# Designing a minibinder against a DUF6504 domain-containing protein

Target, a DUF6504 domain-containing protein from unclassified Anaerolineae: MTSVEYRELVTVVPLTCGKLPLEFTWRGRRHRVRSVESFHTETKSHRNGVIQRRFFRLRTASGMRCLLSQEVERETWHLEKVLINQGGVR

Starting binder: SKRIVFATVRNKKKKTDVTVTASVVLYGKKKPVVKKKVTIKAGKTKVIKVDASNASALLVTGQEKGKKPFLVGAYLFEPNDPPIERINALIQ

Backbone model:
């Protein structure tokens, strides 16, 4: 498996609970989330406070697999990378 | 719209049972509604039938005794999706 790293800011429409991405816009295009396949949180402590990031490995309706991150305190989202798949499975 | 989801949930943990909660987010609503709650013993798999009629999403969470709940998976539906869906979820 290969991936392409982008680490680009995206805007996200969250699900009602505010914790899950429903849709994101990347480079002016809307991508609808089909499934969230895994989730994890990283927490780092610094003298200036705590940085918490949530990572969502997801699949879009168009079949793109990618890793989205949310920096919780700043409520900012990034598309970290896109995973390259040779022949998609549902 | 009518929708039934069959979720196959596999607990790969060797010694830990996990209580799985399947919840749906109904169209026009913000709060999830719990539909099923089942304990899956270590190493076992269960198929959970979930009524996801009029739902925009299915949320599957797990919880080990004495620990905080965690997300197993989330599945988003479109109005034109099939009325019967099959999904797989894995607990590691």
């Amino acid at each position: 498996m290969t991936s392409v790293e982008y680490r680009e800011l995206v805007t996200v429409v969250p699900l009602t609970c505010g914790k899950l991405p429903l849709e994101f816009t990347w480079r002016g295009r809307r991508h609808r989330v089909r499934s969230v396949e895994s989730f994890h949180t990283e927490t780092k402590s610094h003298r200036n406070g705590v940085i918490q990031r949530r990572f969502f490995r997801l699949r879009t309706a168009s079949g793109m697999r990618c890793l989205l991150s949310q920096e919780v305190e700043r409520e900012t989202w990034h598309l970290e990378k896109v995973l390259i798949n040779q022949g998609g499975v549902r | 719209s009518k929708r039934i989801v069959f979720a196959t949930v596999r607990n790969k943990k060797k010694k830990t049972d996990v209580t799985v909660t399947a919840s749906v987010v109904l169209y026009g609503k913000k709060k999830p509604v719990v539909k099923k709650k089942v304990t899956i013993k270590a190493g076992k798999t269960k198929v959970i039938k979930v009524d996801a009629s009029n739902a925009s999403a299915l949320l599957v969470t797990g919880q080990e005794k004495g620990k905080k709940p965690f997300l197993v998976g989330a599945y988003l539906f479109e109005p034109n999706d099939p009325p019967i869906e099959r999904i797989n979820a894995l607990i590691q």

Every structure and binding outcome described here was predicted by computation, and none was measured in an experiment.

1. When the binder carried K30->G and A74->L, its predicted affinity fell far below that of the starting design, which remained the reference (the best design so far). Binder A74 had packed against target V36 and shared a backbone hydrogen bond with it, while binder K30 had only grazed target T16 and C17. The variant could not be placed reliably. Leucine may have crowded the paired strands, although the two changes were not separated.

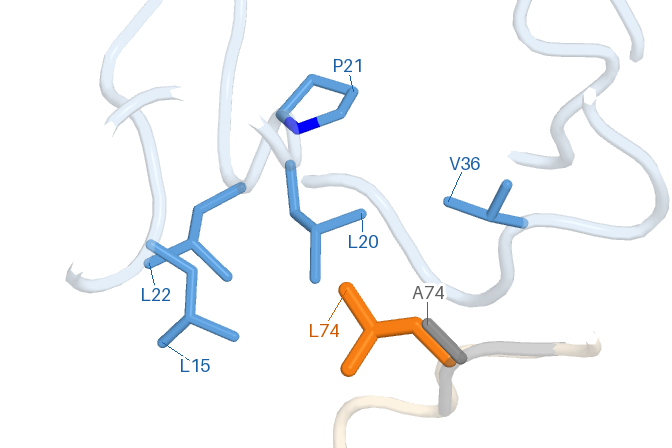
Binder change A74->L, with the old side chain gray, the new one orange, and target L15, L20, P21, L22 and V36 blue. Only one of the repeated predictions is pictured each time, with dashes for its possible hydrogen bonds; the text counts only contacts that most of the models share.

2. For K30->D with L76->F, predicted affinity went sharply up. Binder F76 kept leucine's contacts with target L22 and V33 and its backbone hydrogen bonds to R34, and also reached target L15 and L20. The larger ring plausibly filled this hydrophobic patch more completely. Binder D30 merely brushed target C17, so it seemed the lesser contributor. Both changes entered the reference.

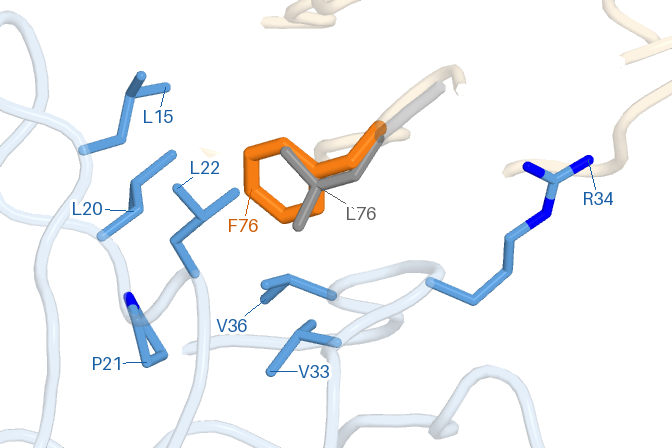
Binder L76->F among target L15, L20, L22, V33 and R34.

3. The modelled interface with A74->L and E78->D was likely far worse than the reference's. Binder A74 had rested on target V36, and binder E78 had formed a salt bridge with target R32. No dependable binding arrangement emerged. Aspartate kept the charge with less reach, but suspicion fell mainly on the leucine shared with round 1.

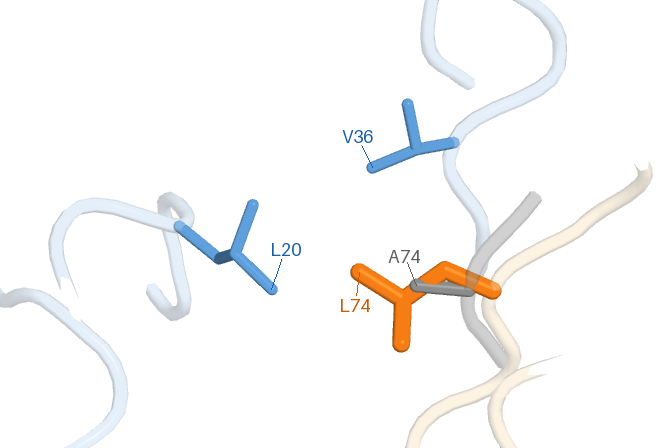
Binder A74->L beside target L20 and V36.

4. With Y75->H and I91->V, the binder's expected affinity rose, and both changes were carried forward. Binder Y75 had lain against target S35, whereas H75 lay against R34. Binder L71 also gained packing with target L20, and binder E78 with target R34. Position 91 made no lasting contact in either form, so a subtle resettling around the histidine was one possible explanation.

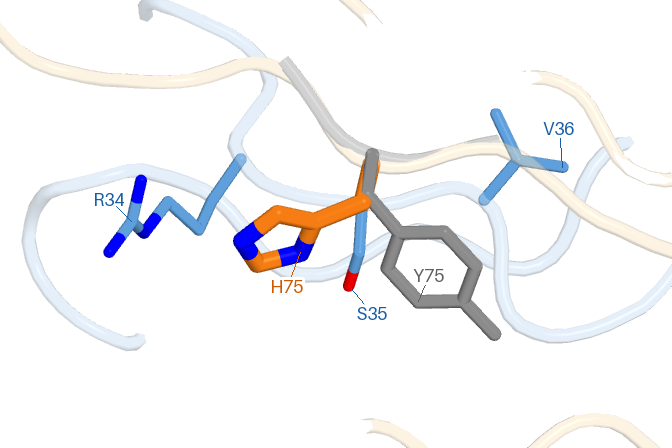
Binder Y75->H alongside target R34, S35 and V36.

5. The pair A74->H and H75->K sent predicted affinity steeply down. These neighbours on the binder's contacting strand had packed against target V36 and R34, respectively, and the variant had no trustworthy placement. Histidine may have been too bulky at 74, and lysine may have brought an unwelcome positive charge near the target arginine.

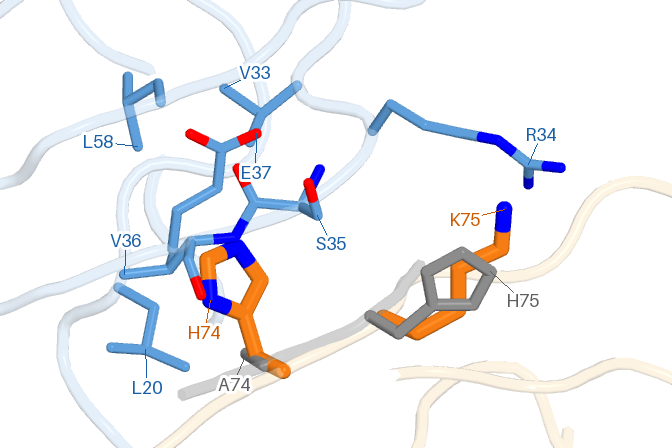
Binder A74->H and H75->K laid onto the earlier design's pose, near target L20, R34, S35 and V36.

6. The interface computed for D30->N and D81->A was likely worse than that of the reference. Binder position 30 grazed target T16 and C17 either way. Alanine at loop position 81, however, gave up a salt bridge to target R34, which also lost a backbone hydrogen bond from binder F76 and packing from binder E78. A looser hold on that arginine was the probable cost.

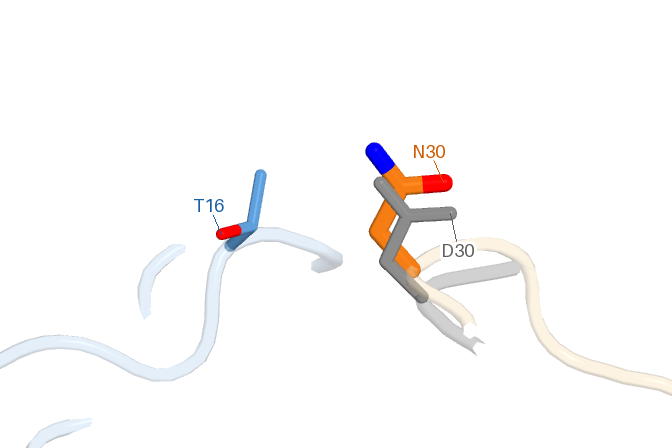
Binder D30->N near target T16.

7. Once the binder carried L71->A and F76->W, its predicted affinity dropped greatly. Binder L71 had covered target L20 and F39, while F76 had sat against target L20, L22, V33 and R34. No convincing complex was found. Alanine could have left one hydrophobic contact unfilled, and tryptophan could have overfilled the other.

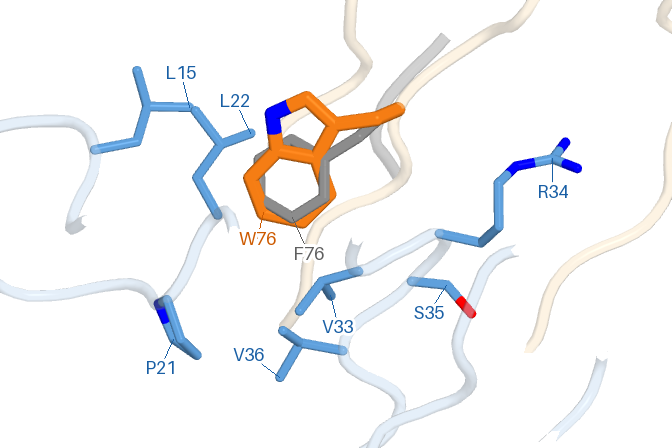
Binder F76->W among target L15, L22, V33 and R34.

8. For K31->R with E78->V, the affinity prediction pointed down. Binder loop residue 31 lost its faint contact with target C17. Binder E78 had formed a salt bridge with target R32 and packed against R34, but valine hardly reached either. New hydrogen bonds, from binder H75 to target R34 and S35 and from binder L90 to target E37, apparently did not compensate.

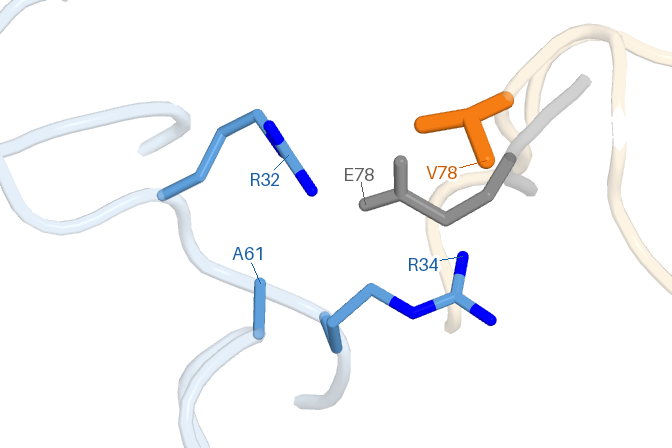
Binder E78->V near target R32, R34 and A61.

9. With F76->N and F77->A, the predicted interface was much poorer than the reference's. Binder N76 kept the backbone hydrogen bonds to target R34 and added a bond to the backbone of target V33, but the ring's packing was gone. Binder position 77 only skimmed target R34 before and after. This suggested that hydrogen bonding could not replace nonpolar burial at 76.

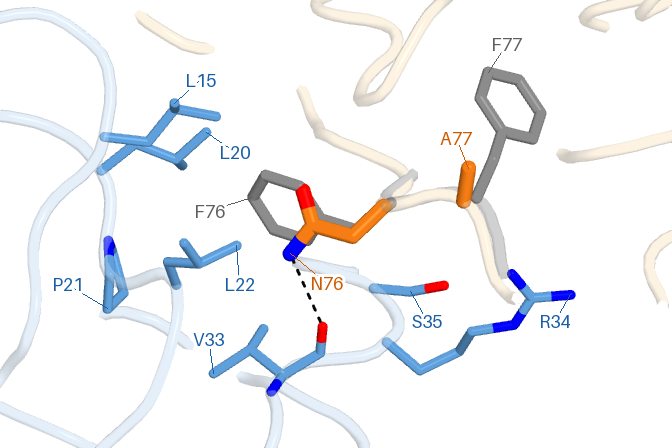
Binder F76->N and F77->A with target L20, L22, V33 and R34.

10. A binder bearing A74->E and D81->Y was expected to lose much of its affinity. It could not be positioned with confidence, leaving only the old contacts as clues. Glutamate put a charge where binder A74 had met the nonpolar target V36, and tyrosine removed the charge that had paired binder D81 with target R34. Either could have done the damage.

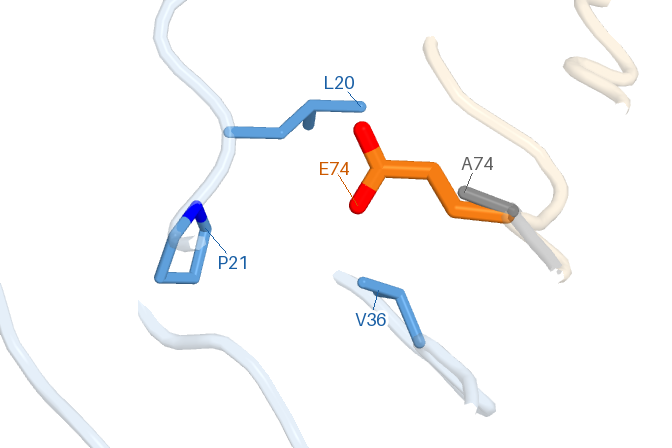
Binder A74->E laid onto the earlier design's pose, beside target L20, P21 and V36.

11. The changes A74->W and E78->Q moved computed affinity far down. Again the model settled on no reliable complex. Glutamine could not reproduce binder E78's salt bridge with target R32, and tryptophan was probably too large for the place where binder A74 had drawn close to target V36.

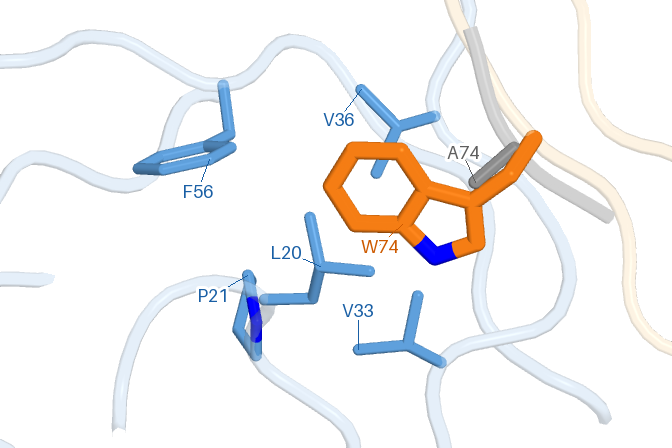
Binder A74->W among target L20, V33, V36 and F56.

12. The modelled interface with E78->L and N88->K was likely better than the reference's, and both changes were kept. Binder L78 gave up the salt bridge but packed against both target R32 and R34, and the backbone of binder F77 gained a hydrogen bond to target R32. Arginine has a hydrocarbon stem, which leucine may have reached better than the shorter valine of round 8. Binder K88 made no stable contact, and binder L71 slipped off target L20.

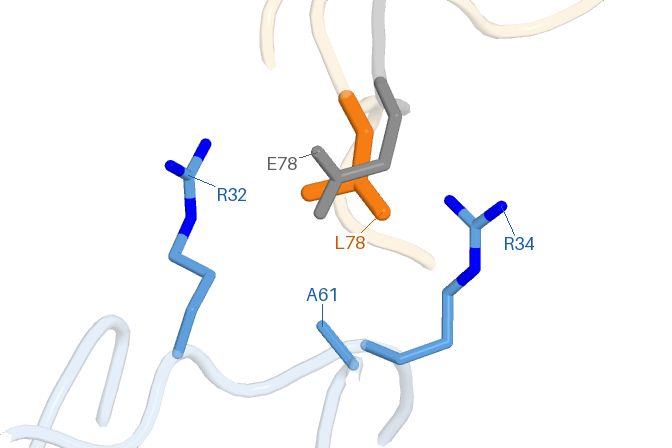
Binder E78->L near target R32, R34 and A61.

13. When L59->R and E85->F were introduced, predicted affinity fell heavily. Binder L59 had just brushed target L20, and arginine made only glancing contacts with target C17, G18 and L20. Phenylalanine at binder position 85 lost a salt bridge to target R34, while target R32 lost its contacts with binder F77 and L78. Weaker engagement of both target arginines offered a reasonable explanation.

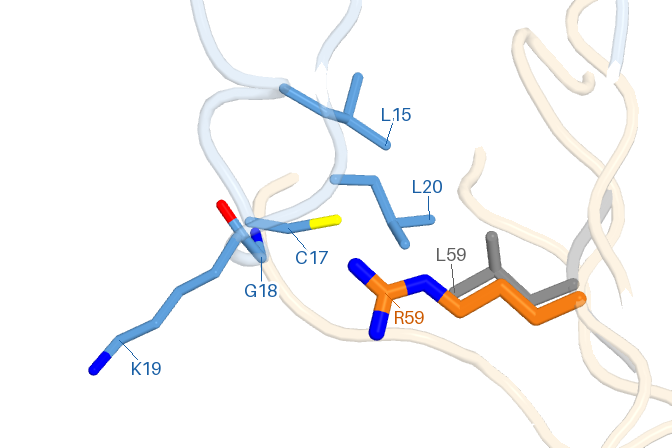
Binder L59->R near target C17, G18, K19 and L20.

14. For P32->Q with L71->F, predicted affinity was down by a wide margin. Binder position 32 made no persistent contact in either form. Binder F71 touched target V36 and S38 as well as F39, and binder Y27 replaced V25 against target L15. However, binder D30 left target T16, and binder F77 lost its hydrogen bond to target R32. The ring may have gained local packing by shifting the wider interface.

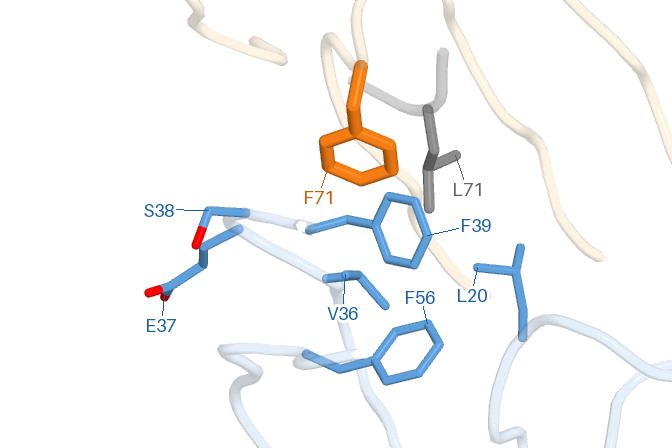
Binder L71->F beside target V36, S38 and F39.

15. The interface predicted for V25->P and D81->S fell far short of the reference's. Binder residue 25 moved its packing from target L15 to C17, and binder D30 lost target T16, although binder L71 regained target L20. Serine at 81 forfeited the salt bridge to target R34, echoing round 6. Proline, which lacks a backbone amide hydrogen, may also have disturbed its own strand.

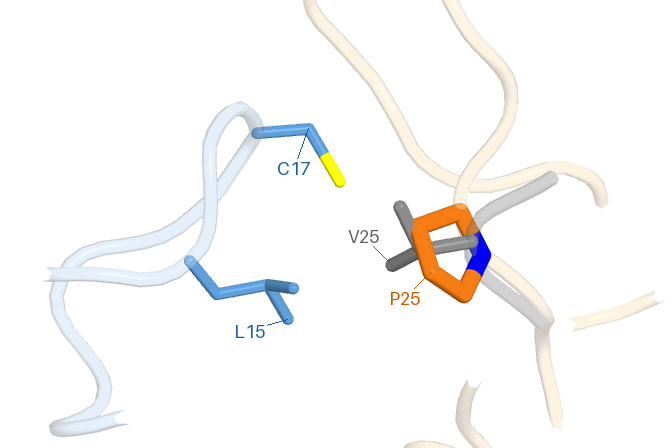
Binder V25->P near target L15 and C17.

16. Given D30->E and L59->P, the binder's expected affinity declined steeply. Binder D30 had leaned on target T16, and binder L59 had scarcely met target L20. The variant had no credible placement, and those modest contacts did little to explain why. Since position 59 lay in a strand, proline might have damaged the binder's fold.

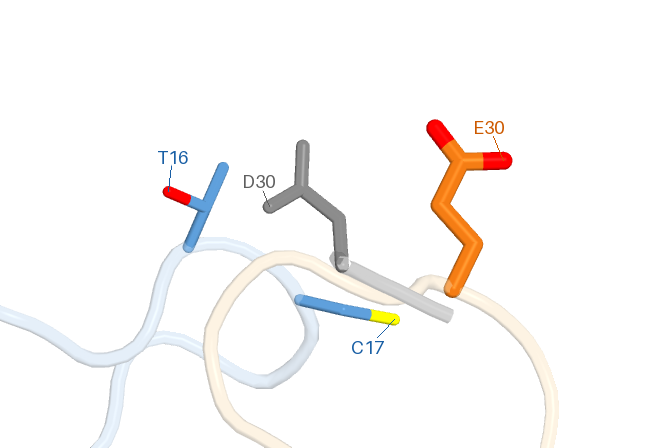
Binder D30->E laid onto the earlier design's pose, near target T16 and C17.

17. The combination of A74->I and L78->I drove predicted affinity far down. Binder I74 kept its packing and backbone bond with target V36 and reached L20, and binder H75 gained a hydrogen bond to target R34. Binder I78 held target R34 but lost R32. Isoleucine branches next to the backbone, a shape that may have fitted one or both sites poorly despite the added contacts.

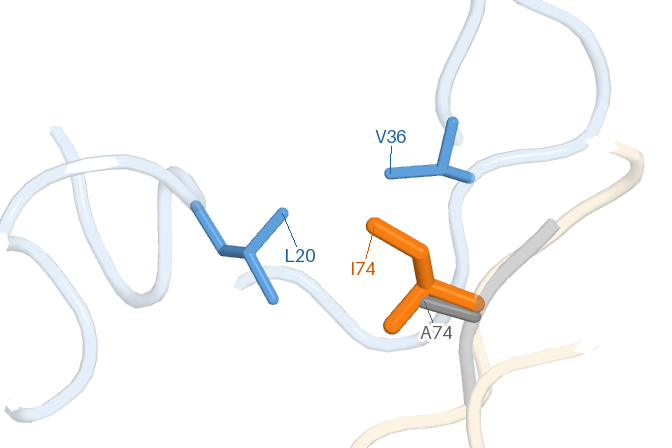
Binder A74->I beside target L20 and V36.

18. With D30->K and F76->V, the computed interface was likely worse than the reference's. Binder V76 retained target L22, V33 and R34 but no longer reached L15 or L20. Binder K30 only grazed target T16 and C17, and binder F77 lost its bond to target R32. Despite new packing by binder V25 and A57, the result roughly mirrored round 2, again suggesting that reach at 76 mattered.

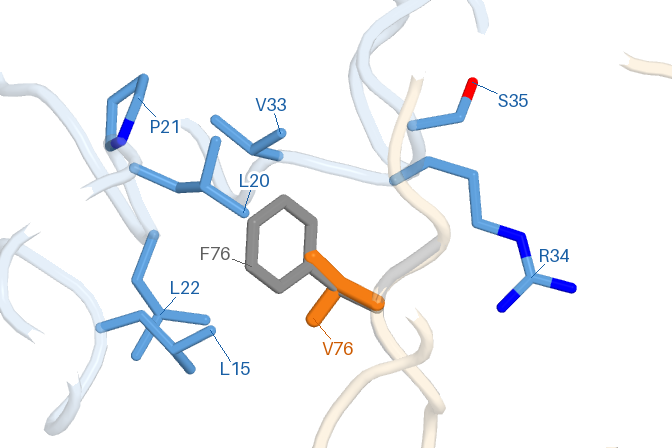
Binder F76->V among target L15, L20, L22, V33 and R34.

19. When the binder carried P32->R and F76->Y, its predicted affinity fell a long way. No reliable complex was obtained. Binder P32 had made no regular target contact, whereas F76 had nestled among target L15, L20, L22 and V33. Burying tyrosine's hydroxyl there may have been costly, though an effect of replacing the loop proline could not be excluded.

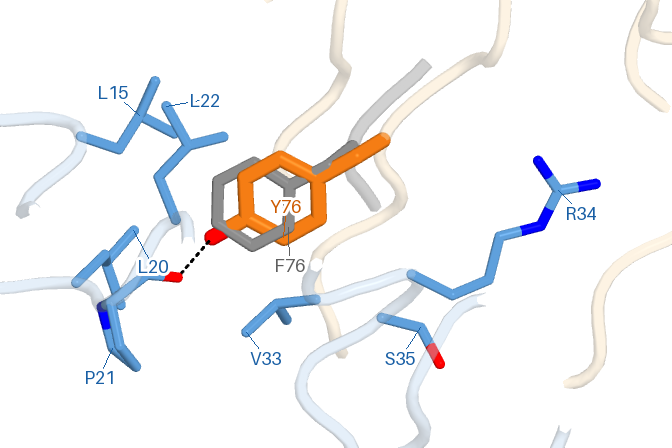
Binder F76->Y among target L15, L20, L22, V33 and R34.

The best design overall came from round 12 and carried K30->D, Y75->H, L76->F, E78->L, N88->K and I91->V. It was predicted to bind far better than the starting design, and its interface was modelled with confidence.

Final binder: SKRIVFATVRNKKKKTDVTVTASVVLYGKDKPVVKKKVTIKAGKTKVIKVDASNASALLVTGQEKGKKPFLVGAHFFLPNDPPIERIKALVQ

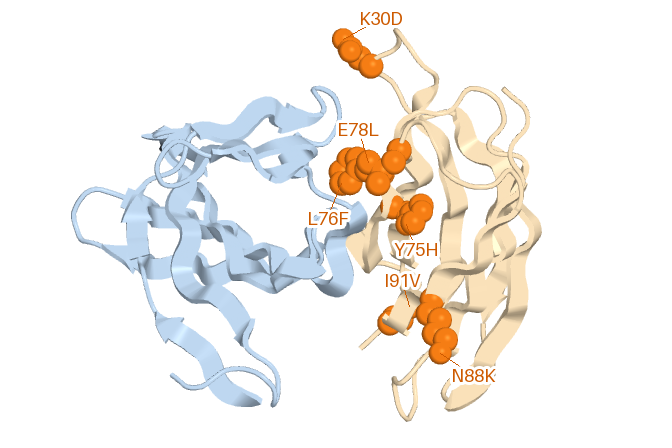
The final complex, with the target pale blue, the binder pale orange, and side chains that differ from the start as orange spheres.

The predictions favored a binder strand paired with the target's backbone, through binder position 74 at target V36 and position 76 at target R34. Alanine suited 74, where every larger residue tried appeared in a much poorer design. Phenylalanine suited 76, spanning target L15, L20, L22 and V33. Binder L71 against target F39, V25 against target L15 and D30 against target T16 extended the contact.

Around the target's arginines, the predictions favored both charge and packing. Acidic binder residues at 81 and 85 formed salt bridges with target R34, binder H75 packed against it, and binder L78 lay against both target R32 and R34.

Because changes always came in pairs, these individual preferences remained inferences. With that caution, the predictions argued against enlarging binder residue 74, using smaller, larger or more polar residues at 76, putting alanine or phenylalanine at 71, placing valine or isoleucine at 78, removing the acids at 81 and 85, and introducing proline into the binder's strands.